Mutating a minibinder against a hemerythrin domain

The target was a hemerythrin domain-containing protein from Glacieibacterium frigidum.

Target sequence: MLKEDHRAVAALFKEFKDATPARQLAIARETSAMLKVHTRIEEEIFYPEIKARIEDDMVNEAVVEHASAKDLILQIDAMTGKEELFTASVTVLSELIDHHVREEEAEMFRQAKASGTDLDALGERMEARKAELEADKAFLTTGWLTPPKPR

Starting binder sequence: DDDEEEELEEAFKVFMVLMNLMTNFAKQQIEELKKEGKLDQARLVVRYVFRKFRPLIKKYHKKFRKLYNNDGEFRELFEEFVEFLESLKEEVR

The two are predicted to dock like this:
Amino acid sequence: MLKEDHRAVAALFKEFKDATPARQLAIARETSAMLKVHTRIEEEIFYPEIKARIEDDMVNEAVVEHASAKDLILQIDAMTGKEELFTASVTVLSELIDHHVREEEAEMFRQAKASGTDLDALGERMEARKAELEADKAFLTTGWLTPPKPR
Amino acid sequence: DDDEEEELEEAFKVFMVLMNLMTNFAKQQIEELKKEGKLDQARLVVRYVFRKFRPLIKKYHKKFRKLYNNDGEFRELFEEFVEFLESLKEEVR
Repeated sequence: MLKEDHRAVAALFKEFKDATPARQLAIARETSAMLKVHTRIEEEIFYPEIKARIEDDMVNEAVVEHASAKDLILQIDAMTGKEELFTASVTVLSELIDHHVREEEAEMFRQAKASGTDLDALGERMEARKAELEADKAFLTTGWLTPPKPR
Repeated sequence: DDDEEEELEEAFKVFMVLMNLMTNFAKQQIEELKKEGKLDQARLVVRYVFRKFRPLIKKYHKKFRKLYNNDGEFRELFEEFVEFLESLKEEVR
């Protein structure tokens, strides 16, 4: 699931470079929704499950990377696509996400797998949560402006 | 030439977005963490600012070098950002 989300977002960012202005805005909205779902699942389910089983600072570092990306996503969400900095903002977001994904797939996922974590059970939980979030229109439009549900 | 000018103009905008993002994010996060006595976490934020900036600098280095040499506005912004990065390192020592 997580790697599939990474590939889908990367493909949209690649298309963005040569897209029409209307398609560029559609890509920005689609990637925003995908990243909101993806980061929520990682922070609610994946990171808490693996935190004690991998190197101390990996999850903390990933959460910092999420926070910077969230700030930029919110800025892009406020844009109409006609702003002078719109294209550059999406470009920077794509670079931040690419770097984040490479670190997760190269280090974090490998350590989680080696730790004996039940990845099948974890994957089932994440898929169920993904379906819930993708059906939640309020979350997809406001995202992190709404406080996370307490656990 | 026209394509090159468009590429350099876009690179300038990418730098502005990156600079503003890193400056605002780092200042906000570091200030909050220091008030809470979490200097070790503030150091993580500084490390991330440098790690995020370095790959983009490498990817755009030829364009940023041309801009630095030929565009005074870019040069001023770039130098301000370098000063900011140095001040971050001092804040978390």

All structures and binding changes described here were predicted by a computational model, not observed in an experiment.

1. The first mutant, L21N, replaced a leucine in the binder's first helix that rested against the target's Asp71 and Leu72. It ranked about level with the starting design, which remained the incumbent, the design to beat. Asn21 hydrogen-bonded to the side chain and backbone of target Ser68, while binder Lys52 lost its salt bridge to target Glu65. The gains may have offset the losses.

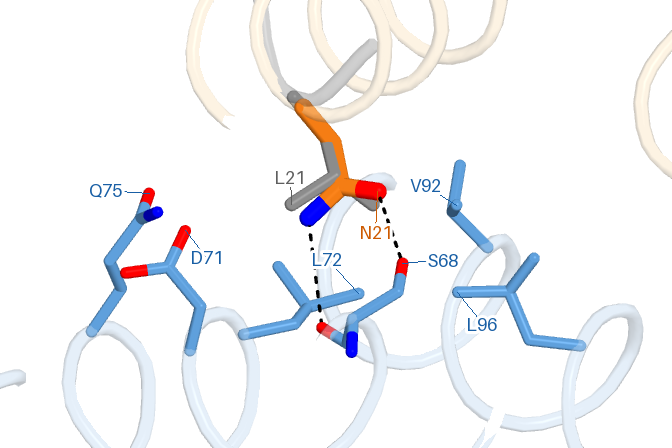
L21N near target Ser68, Asp71 and Leu72, with the old side chain gray, the new one orange and target residues blue. These views use one predicted model apiece and draw its polar contacts as dashes; the discussion ignores those that don't recur across predictions.

2. E10Q removed the charge from a first-helix glutamate that hydrogen-bonded to the backbone of target Ala88. The mutation was predicted to be neutral and was not kept. Gln10 only grazed target Thr87, Ala88 and Thr91, suggesting that the original bond contributed little.

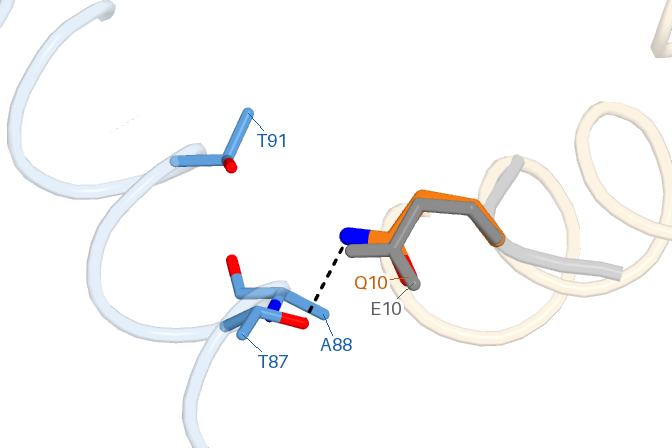
E10Q beside target Thr87, Ala88 and Thr91.

3. K52E and K59E reversed two charges on the binder's second helix. Lys52 had touched target Glu65 and Leu96, forming a salt bridge with Glu65 and hydrogen bonds with His99 and the Leu96 backbone. Lys59 had paired with target Glu95, close to target Lys17. Predicted binding was essentially unchanged, and the incumbent stayed. Glu52 still reached Leu96 and hydrogen-bonded to His99, whereas Glu59 faced the like charge of Glu95. The contacts did not explain why this was tolerated.

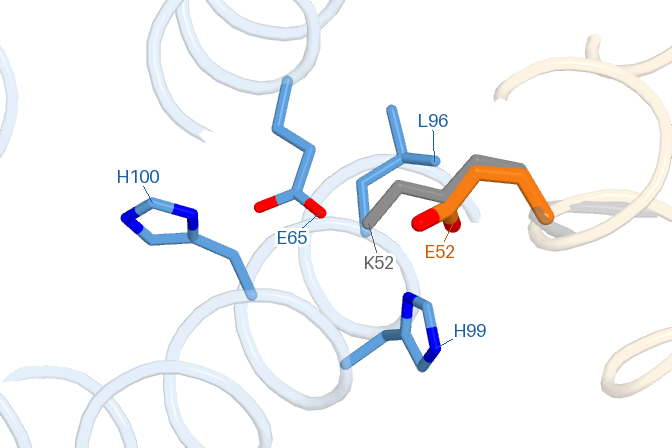
K52E with target Glu65, Leu96 and His99.

4. L44R put an arginine on the second helix, where leucine had leaned against target Asp57. The ranking hardly moved, so the mutation was set aside. Arg44 formed a salt bridge with Asp57 and touched target Asn60 and Glu61. The charges matched, but such a pair may barely repay the cost of shedding water.

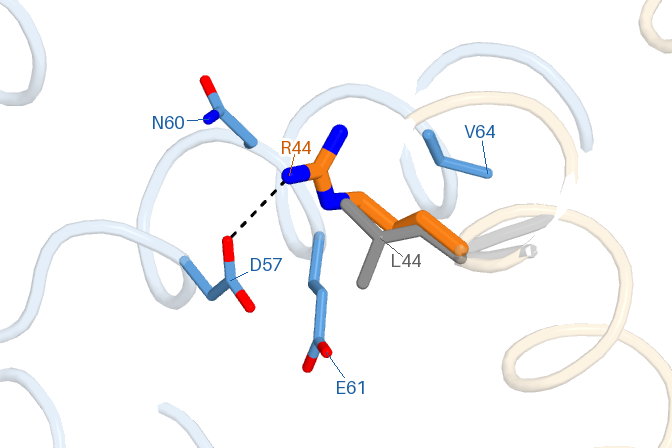
L44R alongside target Asp57, Asn60 and Glu61.

5. K59Y exchanged the lysine paired with target Glu95 for a tyrosine. This mutant was predicted to bind worse and was dropped. Tyr59 found no lasting partner, and binder Lys52 lost its bond to the backbone of target Leu96. Since the mutant containing K59E had given up the same salt bridge without penalty, the bulky ring or the disturbance at Lys52 may have mattered more than charge.

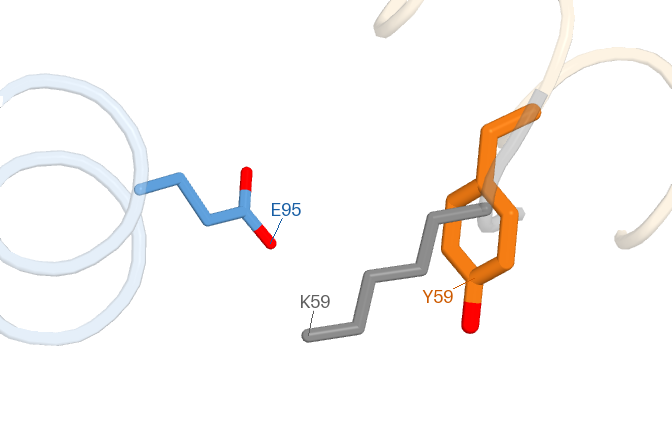
K59Y and target Glu95.

6. Y48W enlarged a second-helix ring that lay against target Val64 and Glu65. Predicted affinity held steady, and the tyrosine stayed. Trp48 touched only Val64, so the larger ring apparently found no extra surface to use.

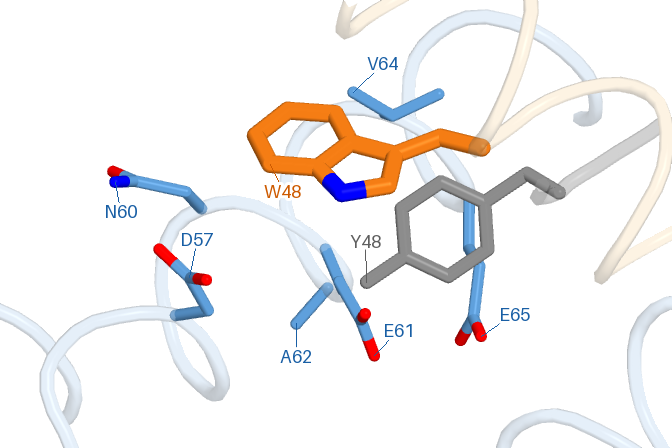
Y48W near target Glu61, Val64 and Glu65.

7. L18F swapped a first-helix leucine touching target Val92 for phenylalanine. Predicted affinity rose, and this mutant became the incumbent. Phe18 had the same partner, while binder Leu56 lost contact with target Glu95. The ring may have filled the hydrophobic space beside Val92 more completely, although the contacts alone did not account for the gain.

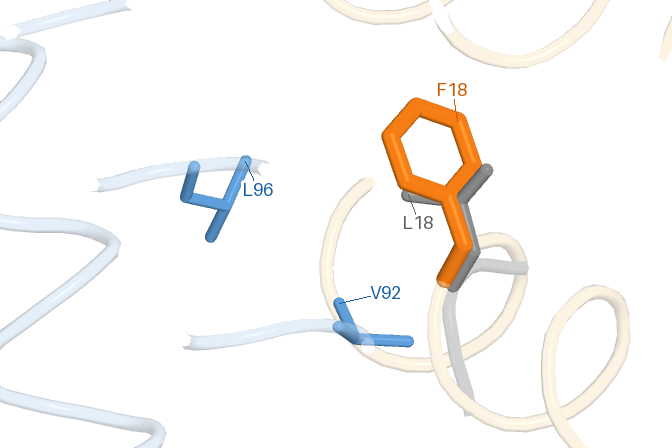
L18F beside target Val92 and Leu96.

8. V17N and F18V changed neighboring first-helix residues. Val17 had nestled among target Leu85, Ala88, Ser89 and Val92, and Phe18 also met Val92. Predicted binding was far weaker, and the pair was discarded. The model could no longer place the binder reliably. Adding a polar amide to a largely nonpolar patch while shrinking its neighbor plausibly undermined the site, but neither mutation could be blamed alone.

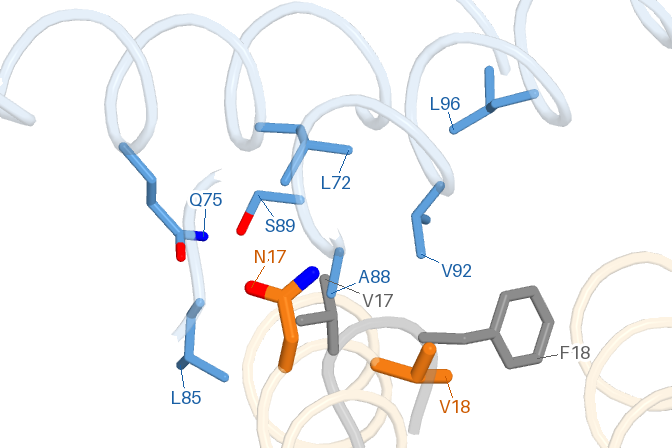
V17N and F18V with target Leu85, Ala88, Ser89 and Val92.

9. K52W replaced a lysine that, in the incumbent, touched target Glu65, Leu96 and His99 and hydrogen-bonded to the latter two. The mutant ranked about the same and was not adopted. Trp52 spread across target Val92, Glu95, Leu96 and His99, perhaps trading hydrogen bonds for packing of similar worth.

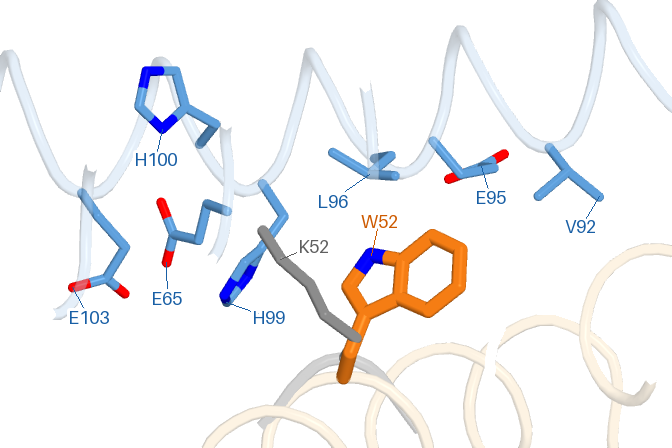
K52W among target Val92, Glu95, Leu96 and His99.

10. K52T put a short threonine in place of that same lysine, by target Glu65, Leu96 and His99. It was predicted to be beneficial and joined L18F in the incumbent. Thr52 touched Leu96 and His99 without hydrogen bonds. Elsewhere, binder Glu10 gained a hydrogen bond to target Thr87 and binder Leu44 reached target Asn60, while binder Arg47 lost a salt bridge to target Asp57. A compact residue may have let the helices settle in a way that lysine, glutamate and tryptophan did not.

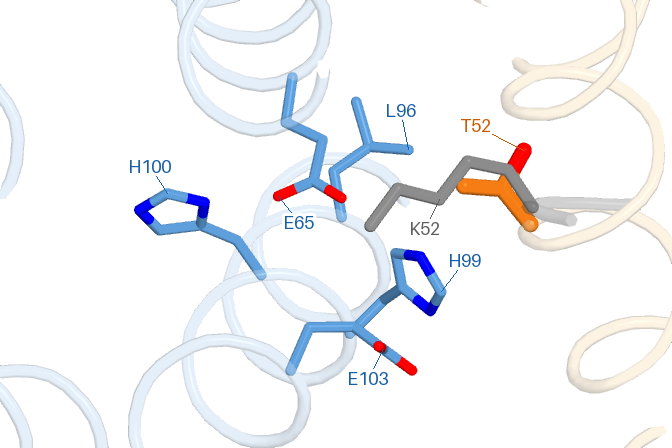
K52T near target Glu65, Leu96 and His99.

11. L21P introduced proline where the first-helix leucine met target Asp71 and Leu72. Predicted affinity fell sharply, and the incumbent stood. No dependable bound arrangement emerged. Proline lacks the backbone hydrogen that helps hold a helix together, so it probably distorted the helix that also carried Val17 and Phe18.

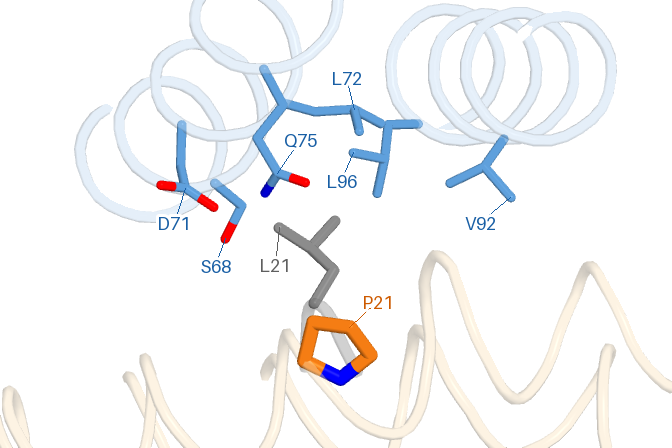
L21P with target Ser68, Asp71 and Leu72.

12. Y60H altered a second-helix tyrosine that only brushed target Thr91. The change was predicted to be neutral and was left behind. His60 hydrogen-bonded to target Glu95, but at the rim of an interface, water can probably satisfy both groups about as well.

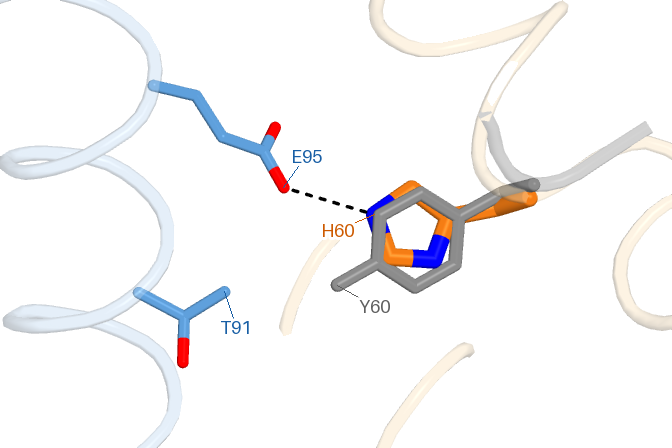
Y60H beside target Thr91 and Glu95.

13. L21Q and Y48R made both helices more polar. Leu21 had contacted target Asp71 and Leu72, while Tyr48 lay against target Val64, Glu65, Ser68 and His99 and hydrogen-bonded to Ser68. The mutant ranked far worse and was rejected. Gln21 kept touching Leu72 and hydrogen-bonded to target Asp71, Gln75 and the Ser68 backbone. Arg48 formed salt bridges with target Glu61, Glu65 and Glu103 but no longer reached Val64. Given that asparagine had been tolerated at position 21, losing the ring at 48 was a plausible cause, though Y48R was never tested alone.

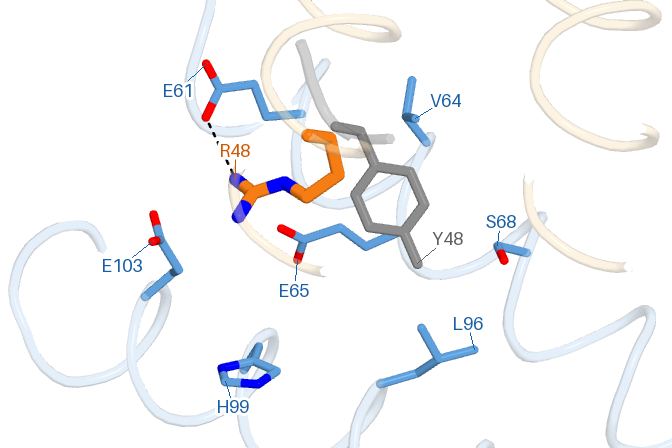
Y48R among target Glu61, Val64, Glu65 and Glu103.

14. V17A and F25L trimmed two hydrophobic residues on the first helix. Val17 had touched target Leu85, Ala88, Ser89 and Val92, and Phe25 had covered target Val64, Ala67 and Ser68. Together they were predicted to be strongly deleterious, and neither was kept. Ala17 reached only Ala88, and Leu25 lost Val64. Both remained nonpolar, which suggested that size and shape mattered at one or both sites.

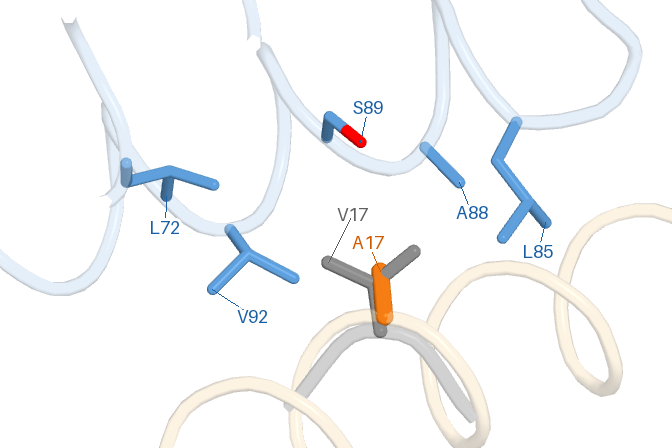
V17A near target Leu85, Ala88, Ser89 and Val92.

15. L21T shortened the leucine next to target Asp71 and Leu72. The mutant was predicted to bind about as well as the incumbent, which kept its place. Thr21 made only glancing contact with target Ser68 and Leu72, while binder Met22 now reached target Leu96. As with L21N, the leucine's own contacts appeared replaceable.

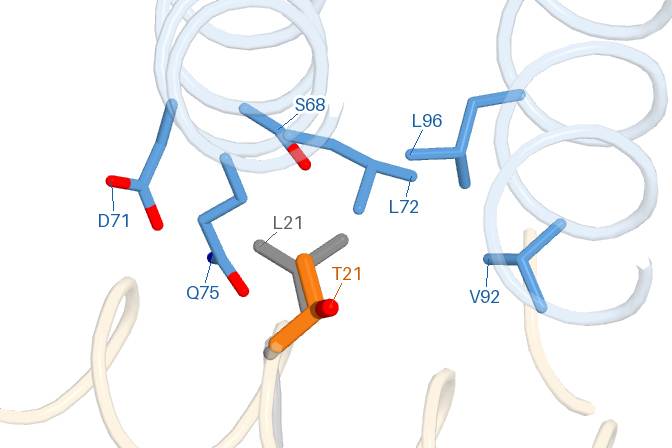
L21T alongside target Ser68, Asp71 and Leu72.

16. L44R was paired with P55L, both on the second helix. Leu44 had touched target Asp57, Asn60 and Glu61, whereas Pro55 had no consistent partner. Predicted binding was stronger, and both mutations entered the incumbent. Arg44 formed a salt bridge with Asp57 and touched Asn60, and Leu55 settled against target His99. Binder Gln41, Arg47 and Arg51 gained contacts with the target's Asn60 backbone, Asp57 and His99, respectively, while binder Thr52 lost its contacts and binder Glu10 its hydrogen bond. Replacing proline may have regularized the helix as well as adding packing. L44R alone had been neutral, but in an earlier design, so the credit could not be divided.

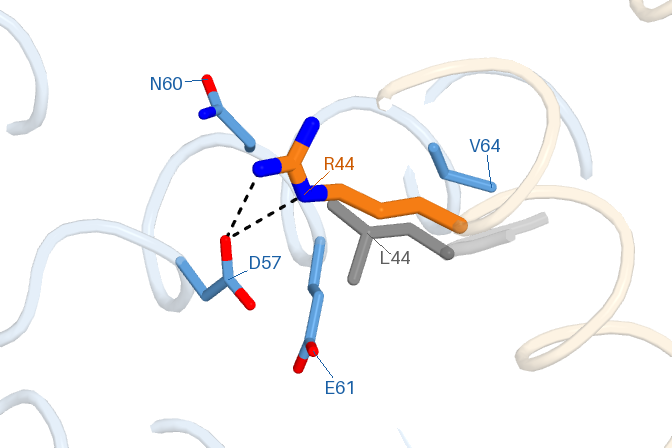
L44R with target Asp57, Asn60 and Glu61.

The best design overall carried L18F, L44R, K52T and P55L. It ranked far better than the start, and its interface was predicted with confidence.

Final binder sequence: DDDEEEELEEAFKVFMVFMNLMTNFAKQQIEELKKEGKLDQARRVVRYVFRTFRLLIKKYHKKFRKLYNNDGEFRELFEEFVEFLESLKEEVR

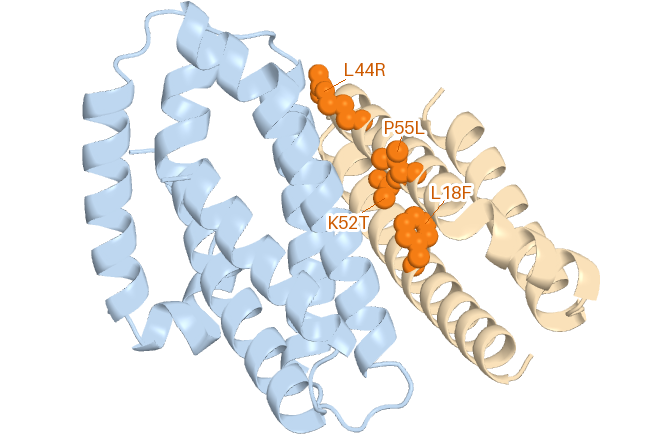
The final complex, with the target pale blue, the binder pale orange and side chains that differ from the start as orange spheres.

Against this target, the predictions favored a first helix with substantial hydrophobic side chains: Val14, Val17 and Phe18 on the target patch around Ala88 and Val92, and Phe25 over target Val64, Ala67 and Ser68. Binder position 21 accepted leucine, asparagine or threonine. On the second helix, they favored an aromatic ring at 48 against target Val64, a compact threonine at 52 and, as a pair, arginine at 44 facing target Asp57 and leucine at 55 against target His99. Binder Arg47, Arg51 and Lys59 met the target's acidic Asp57, Glu103 and Glu95, although extra salt bridges or hydrogen bonds did not by themselves bring a predicted gain. The changes to avoid were proline at 21, tyrosine at 59, and combinations that made the hydrophobic residues at 17, 18, 25 or 48 smaller or more polar.